The target is the transcriptional regulatory protein DegU, from Actinomycetes.

Target sequence: MSRVTVTVDAEDAVSRAGVLAMLRRRPEFELVDAHEAAEVTVMVLDQLDDEGEQRMRALRSEWQTRIVLLVRQIETQRLTTAIDCGVVGLMLRAEVSPDSLPQAVLAAASGRGSMSGDLLSRLFEQVSRLQRQADTGQAVGLSYLTGREQDVLRLVADGLDTTEIAAKLSYSERTVKKCLYELNSRLQLRNRAHAVGYAMRHGLI

Starting minibinder: LFFSLLLLLDDDDDNEEDRRLMREAKRAFSYAESIFERLIRDPDDLDDDEIASSLAKVRVLIRIGMFFVRLRRSR

Co-folded model of the target and the binder:
């Protein structure tokens, strides 16, 4: 009976040790050190950023390994990115257990997926948002809002200024201003009030 | 292509979660088809950036649909 070959890709030593301990207890798995020898790669991140995205795309292009991604947190707009990068399992690290992690790895090895329930609900909402945007006329293909963009616009609609928004969302003021600028440019909007009105009229917030 | 993906989906699922995943997969594939058909119908009206953006959307929607199909447990 052949075992599933698994490698762990984690930058944090405590997370790596914890994941290895959960998998090492199971006779179904053979732990290997290199991605080229692994049917499944368990990748552990705090959050999915541009660097993590590039790494996942590289793994998928260079090796025939299936990726199970464990994250501490993930922005809603990054859910579709993770799927586009080819992950087959996506779990919050808080939901990882000695039962759930081996099940996700076995599912991945058999060509099935896995996803934490909270993340799946958020992904359904993202797809529904894309559907509403397509229904409203497919204007220049730039009509959806990222989770960050939605959060910023909701707070603008509540009357918060850039400083208050940055503090509430734990972003820098520069990040908030950049977000509004890029959104207004992408949707051809003149100012923050126009952006809020647009988002409300199209059900984006 | 997208018709073939839609025809492969089994509508006779006994699990409520699997039925929901099937519906969402079909919706994602239908949206991808809609975008792709527009690209084929009027290709000369779009510049290279618009074509690339539309193809990226098609790719993402197909991958999301397949992801939902793979999440089903009763198959």

No experiment stands behind the structures or binding outcomes here; both are computed predictions.

## Design 1: K57Q and L61F

The K57Q, L61F variant was predicted to bind better than the starting design. In the binder's third helix, Leu61 had only grazed the target's Leu130, whereas Phe61 rested against Leu130 and Gln131. Gln57 lost the lysine's faint touch on the target's Gly141. The larger ring plausibly filled space, though the binder also took a different pose. This became the baseline.

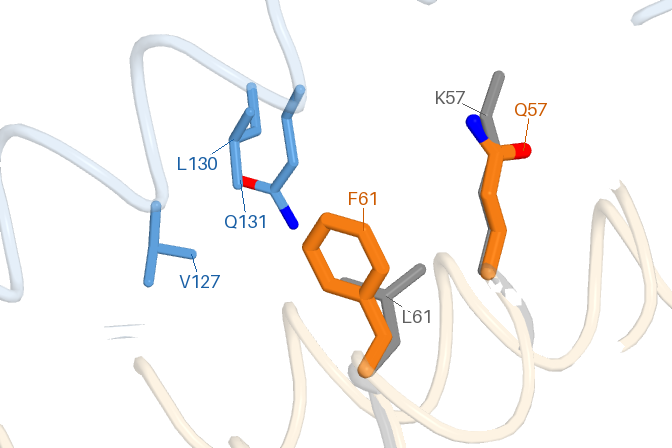
K57Q and L61F near the target's Val127, Leu130 and Gln131, with old side chains gray, new ones orange and target residues blue. Only one of the repeated predictions is pictured each time, with dashes for its possible hydrogen bonds; the discussion ignores those that don't recur across predictions.

## Design 2: A56R and V60L

The modeled complex suggested that A56R with V60L tightened binding. Both sit in the third helix, where position 56 had no stable contact before or after. Val60 had leaned on the target's Asp84, and the longer Leu60 reached Thr80 too, a possible source of the gain. Both changes were kept.

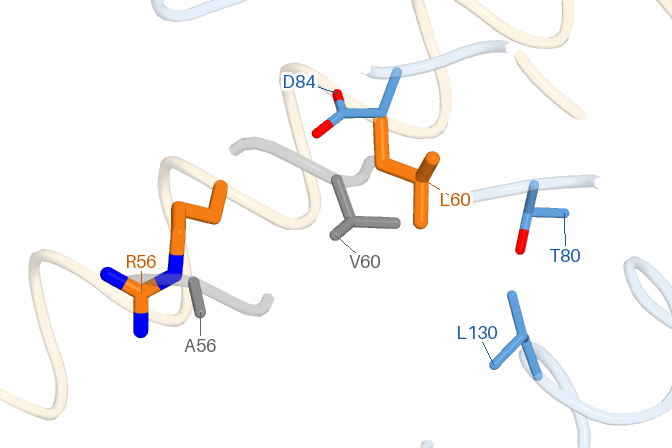
V60L and A56R with the target's Thr80, Asp84 and Leu130.

## Design 3: R63E and I64T

When it came to R63E and I64T, predicted binding got far worse. The binder's Arg63 had formed a salt bridge and a backbone hydrogen bond with the target's Asp84, despite lying near the target's Arg57 and Arg60. Glu63 traded these for a salt bridge to Arg60. Next door, Ile64 had fitted against the target's Thr80 and Val127, which the smaller, polar threonine only brushed. Either loss could have been costly, and the baseline stayed.

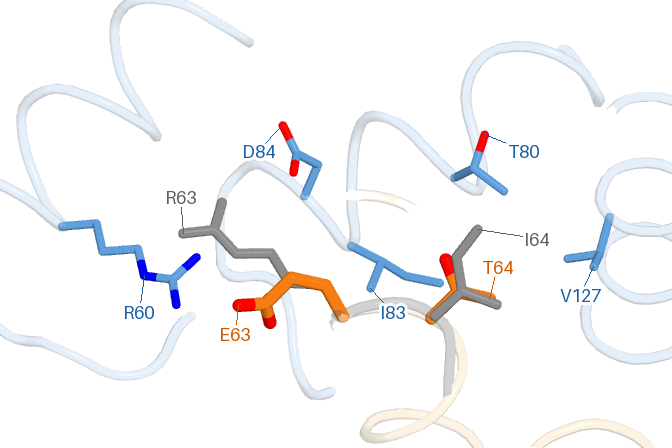
R63E and I64T among the target's Arg60, Thr80, Ile83, Asp84 and Val127.

## Design 4: Y31T, S34R and F68Y

With Y31T, S34R and F68Y, predicted binding went up. In the second helix, Thr31 kept the tyrosine's contact with the target's Gln131 and added a hydrogen bond. Where Ser34 had made no lasting contact, Arg34 formed a salt bridge with the target's Asp135. In the third helix, Tyr68 held the target's Leu123 and Phe124 but let go of Leu120.

As the pose shifted, the binder's Arg27 gained a backbone hydrogen bond to Gln131, Ile35 met the target's Ala134, and Arg38 hydrogen-bonded to that alanine's backbone. A better-anchored second helix may explain the gain. All three changes entered the baseline.

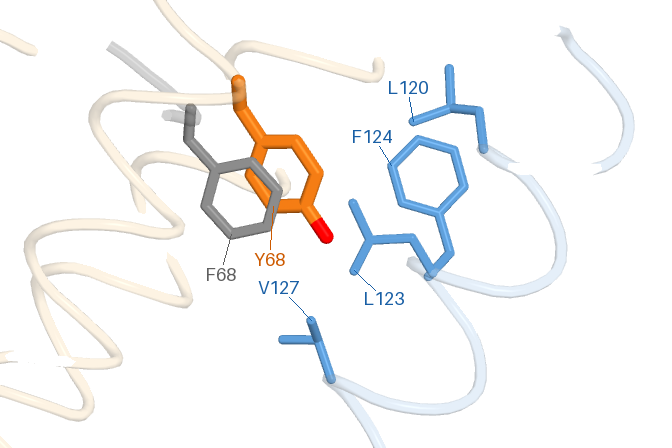
F68Y beside the target's Leu120, Leu123, Phe124 and Val127.

## Design 5: L71V and S74N

With L71V and S74N in place, the binder appeared to match the baseline in the model. Leu71, late in the third helix, had covered the target's Gly113, Ser114, Met115 and Leu120; valine reached only Gly113. In the binder's tail, Asn74 hydrogen-bonded to the target's Arg112 and Gly113 backbone, where serine had held nothing steadily. Neither change was kept.

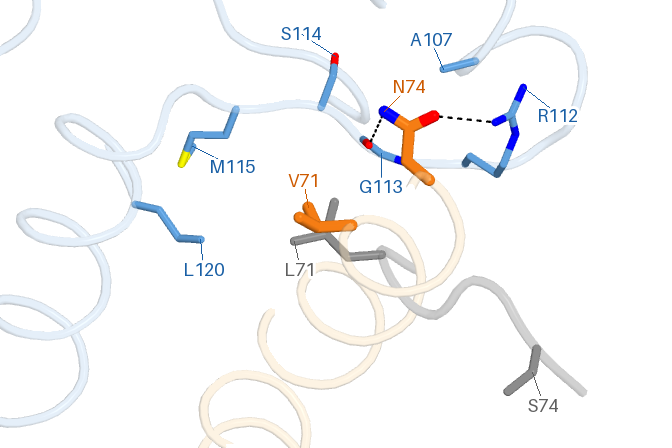
L71V and S74N near the target's Arg112, Gly113, Ser114, Met115 and Leu120.

## Design 6: R20Q and L60K

Against the target, the R20Q, L60K variant was predicted to perform worse than the baseline. Gln20, in the second helix, still touched the target's Phe124, and Lys60 still lay against Thr80 and Asp84. The contacts therefore left the decline unexplained, although lysine notably formed no salt bridge with the aspartate. The pair was dropped.

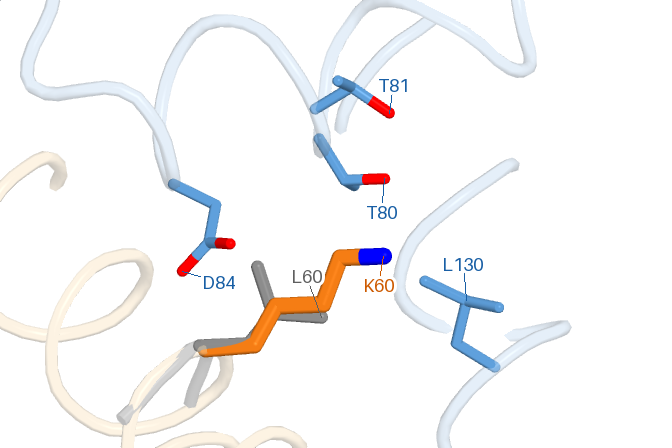
L60K with the target's Thr80, Thr81, Asp84 and Leu130.

## Design 7: L5Y and L71V

The modeled complex suggested that L5Y with L71V left binding about the same. Position 5, in the first helix, had no stable target contact either way. Val71 kept the target's Gly113 and Ser114 but lost Met115 and Leu120, while the binder's own Ser74 found the Gly113 backbone. Leucine's extra reach seemed dispensable even without Asn74. The baseline stood.

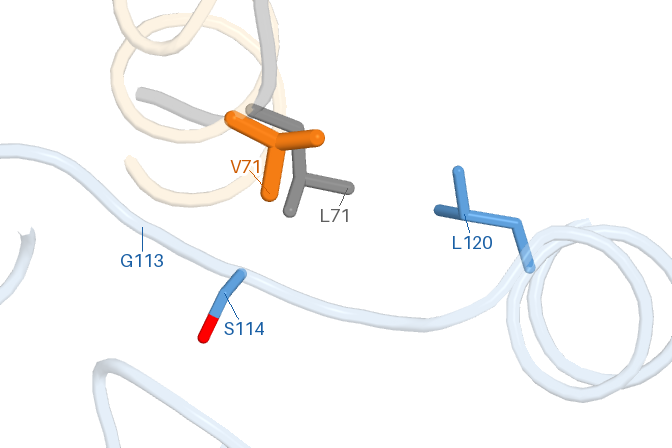
L71V near the target's Gly113, Ser114 and Leu120.

## Design 8: E17L and A28S

As for E17L and A28S, predicted binding stayed about where it was. Both lie in the second helix. Leu17 just reached the target's Leu120, which glutamate had not, and Ser28 skimmed the target's Gln131 as alanine had. Such glancing contacts probably counted for little, and neither change was retained.

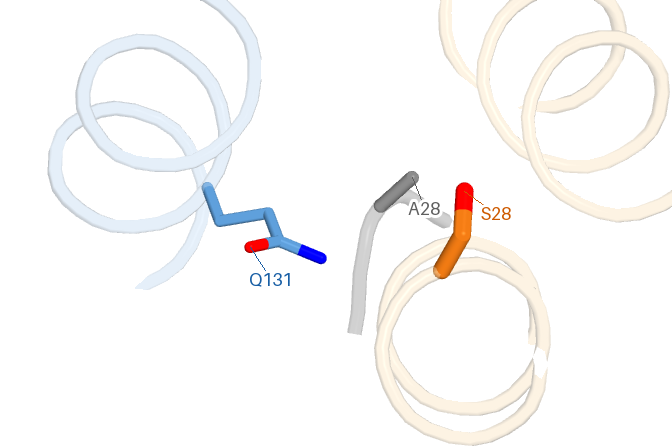
A28S beside the target's Gln131.

## Design 9: E37N and R38Q

With E37N and R38Q, predicted binding stayed put. Further along the second helix, position 37 had no lasting contact in either form. Gln38 lost the arginine's hydrogen bond to the target's Ala134 backbone, so that bond appeared nonessential. The baseline was unchanged.

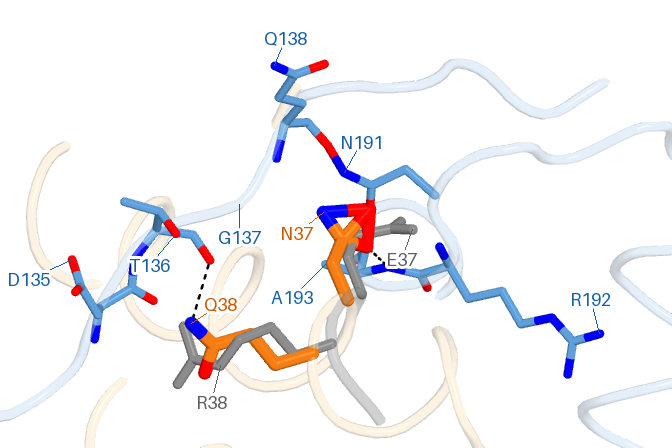
R38Q and E37N with target residues including Asp135, Thr136, Gly137 and Gln138.

## Design 10: I40V, L71V and S74N

Carrying I40V, L71V and S74N, the binder was predicted to roughly equal the baseline. Val40, in the second helix, gained a contact with the target's Gly141, and the binder's Arg63 settled against the target's Arg60. Positions 71 and 74 repeated the exchange seen in design 5. The added contacts brought no clear benefit, and the changes were set aside.

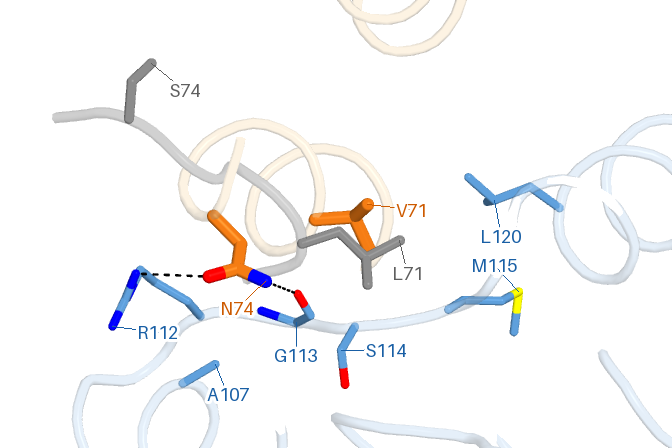
L71V and S74N by the target's Arg112, Gly113, Ser114, Met115 and Leu120.

## Design 11: R20L and F61W

The R20L, F61W variant performed worse than the baseline in the prediction. Leu20 preserved the contact with the target's Phe124, and Trp61 added Val127 to Leu130 and Gln131. However, the binder's Arg27, Ile35 and Ile64 lost their holds on the target's Gln131, Ala134 and Thr80, respectively. Tryptophan's bulk may have nudged the helices out of place, though replacing Arg20 could also have hurt. Neither was kept.

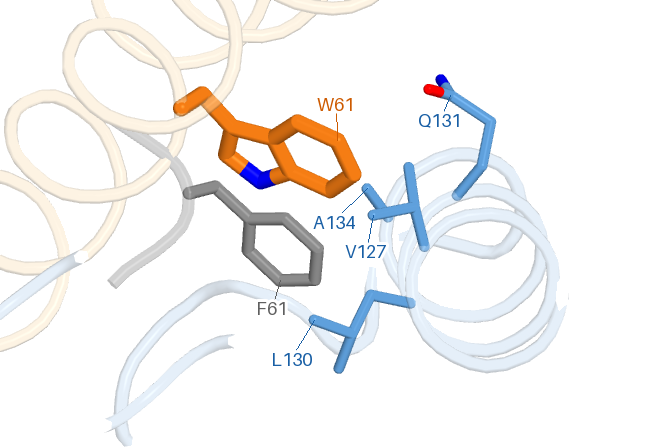
F61W against the target's Val127, Leu130, Gln131 and Ala134.

## Design 12: F2L, P43A and L46M

Modeling suggested that F2L, P43A and L46M together greatly loosened binding. Position 2, in the first helix, and position 43, in a loop, had no stable target contact before or after. Met46, in the same loop, lost only a faint touch on the target's Val140. These contacts could not explain the drop or the different pose; the binder's own shape may have been disturbed. The baseline remained.

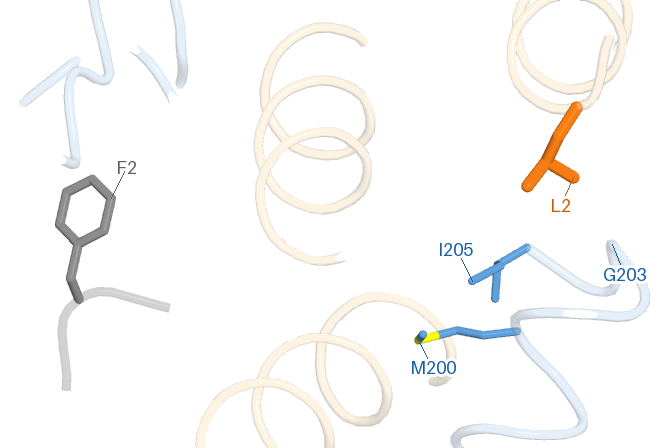
F2L with the target's Met200, Gly203 and Ile205.

## Design 13: I35Y and L71Q

When it came to I35Y and L71Q, computed binding got much worse. Tyr35 lost isoleucine's contact with the target's Ala134, and polar Gln71 abandoned the whole patch of Gly113, Ser114, Met115 and Leu120. The binder's Arg38 and Ile64 also came away from Ala134 and Thr80. Valine had been tolerated at 71, so polarity there, bulk at 35, or both may have been responsible. The pair was discarded.

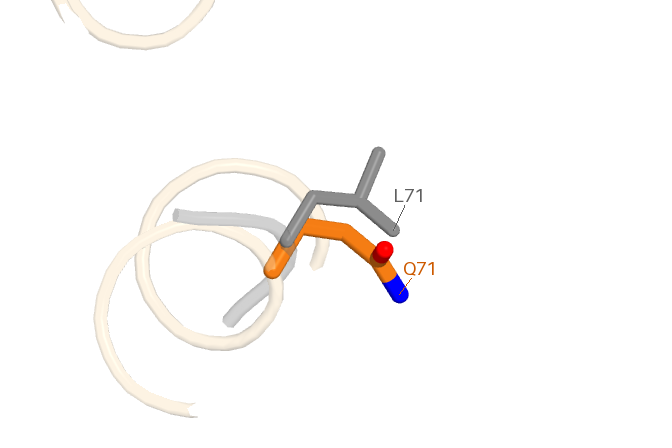
L71Q, with no target residue close enough to be drawn.

## Design 14: F36R and F61L

With F36R and F61L, predicted binding fell sharply, and the model could not place the binder reliably. Phe61 had rested on the target's Leu130 and Gln131, while Phe36, in the second helix, had no regular target contact. The starting design had docked with Leu61, so losing that ring may not be the whole story: a charge at 36 might have upset the binder's fold. The baseline was retained.

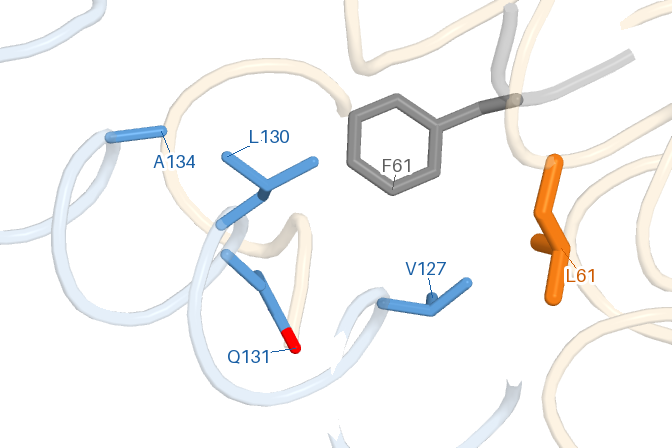
F61L near the target's Val127, Leu130, Gln131 and Ala134.

## Design 15: R38A, F67Y and Y68W

With R38A, F67Y and Y68W in place, the binder appeared to underperform the baseline in the model. Tyr67 kept phenylalanine's contacts with the target's Ile83, Val88, Met115 and Leu123, adding hydrogen bonds to the Val88 and Ser114 backbones. Trp68 extended to Leu120 and Val127, and the binder's Leu55 reached the target's Tyr198 and Leu204.

Meanwhile, Ala38 lost the bond to Ala134, and the binder's Leu21, Ile35 and Leu71 parted from Leu120, Ala134 and Met115, respectively. Since losing Arg38 had been tolerated in design 9, crowding by the larger rings seemed the likelier cause. None was kept.

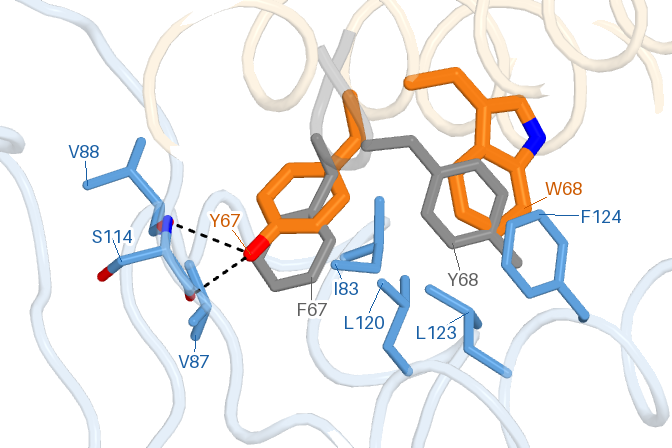
F67Y and Y68W among the target's Ile83, Val88, Ser114, Leu120, Leu123 and Phe124.

## Design 16: L60V and R70M

The L60V, R70M variant was predicted to perform on par with the baseline. Val60 gave up the target's Thr80. Further along the third helix, Met70 kept arginine's contact with the target's Arg112 and its backbone hydrogen bond to Gly113, and added Val88 and Gly111. The changes may have cancelled out, or Leu60 mattered less than design 2 implied. The baseline stayed.

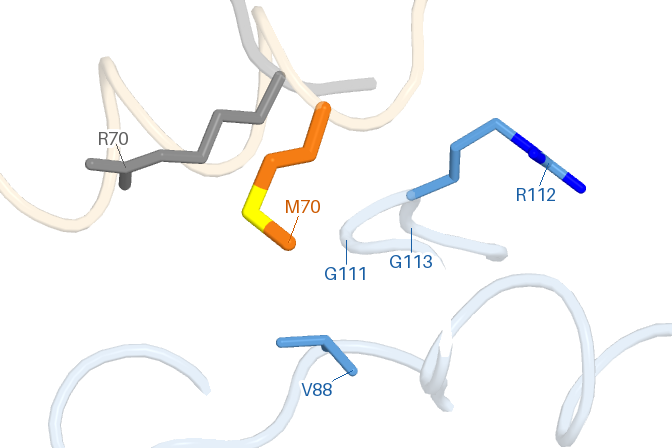
R70M beside the target's Val88, Gly111, Arg112 and Gly113.

## Design 17: E24W and I35V

The modeled complex suggested that E24W with I35V made little difference to binding. In the second helix, Trp24 added the target's Leu120 to glutamate's contact with Phe124, but the binder's Arg20, Leu21 and Tyr68 all lost Phe124. Val35 only skimmed the target's Ala134, while the binder's Gln57 and Phe61 moved onto it and Ser53 hydrogen-bonded to the target's Val140 backbone. Contacts seemed merely redistributed, and neither change was adopted.

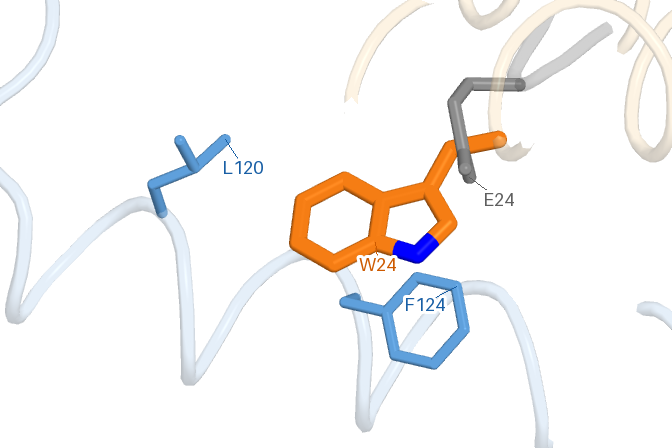
E24W with the target's Leu120 and Phe124.

## Design 18: R27K, L71V and S74N

As for R27K, L71V and S74N, predicted binding stayed about level. Lys27 preserved the backbone hydrogen bond to the target's Gln131. Val71 again reached only Gly113, while Asn74 bonded to Arg112 and Gly113. The binder's Arg70 and Arg73 gained contacts with the target's Gly111 and Arg112, without evident benefit, so the baseline held.

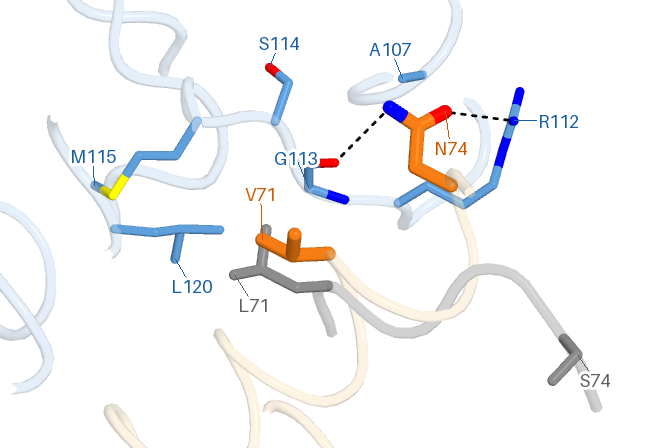
L71V and S74N alongside the target's Arg112, Gly113, Ser114, Met115 and Leu120.

## What the predictions favor

Design 4 was the best overall, carrying Y31T, S34R, A56R, K57Q, V60L, L61F and F68Y. It had a confidently modeled interface and was predicted to bind far better than the start.

Final sequence: LFFSLLLLLDDDDDNEEDRRLMREAKRAFSTAERIFERLIRDPDDLDDDEIASSLRQVRLFIRIGMFYVRLRRSR

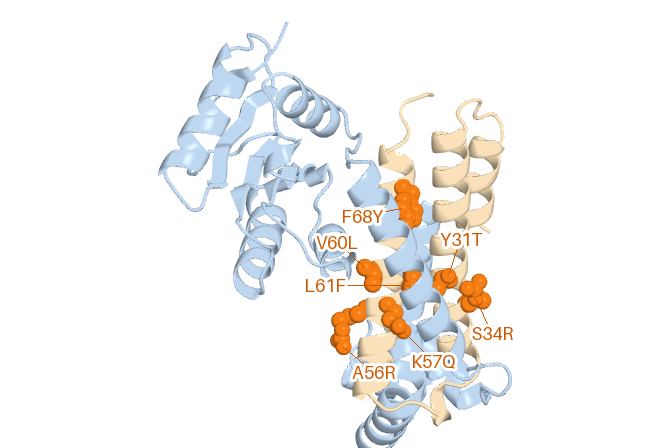
The final complex, with the target pale blue, the binder pale orange and side chains that differ from the start as orange spheres.

Changes always came in groups, so individual preferences remain inferences. The predictions favor a largely hydrophobic face on the binder's third helix: Phe61 against the target's Leu130 and Gln131, Ile64 against Thr80 and Val127, Phe67 among Ile83, Val88, Met115 and Leu123, and Tyr68 against Leu123 and Phe124. Leucine or valine suited positions 60 and 71.

Around that face, they favor Arg59 and Arg63 paired with the target's Asp84, and a backbone hydrogen bond from position 70 to Gly113. On the second helix, they favor Arg20 and Leu21 by the target's Phe124, a small hydrogen-bonding residue at 31 for Gln131, arginine at 34 for Asp135, and a compact hydrophobic residue at 35 for Ala134.

They argue against reversing the charge at 63, putting polar residues at 60, 64 or 71, and introducing larger rings at 35 or 61, or at 67 and 68 together. They also urge care with Phe2, Phe36, Pro43 and Leu46, which had little or no target contact yet were replaced in some of the designs with the weakest predicted binding.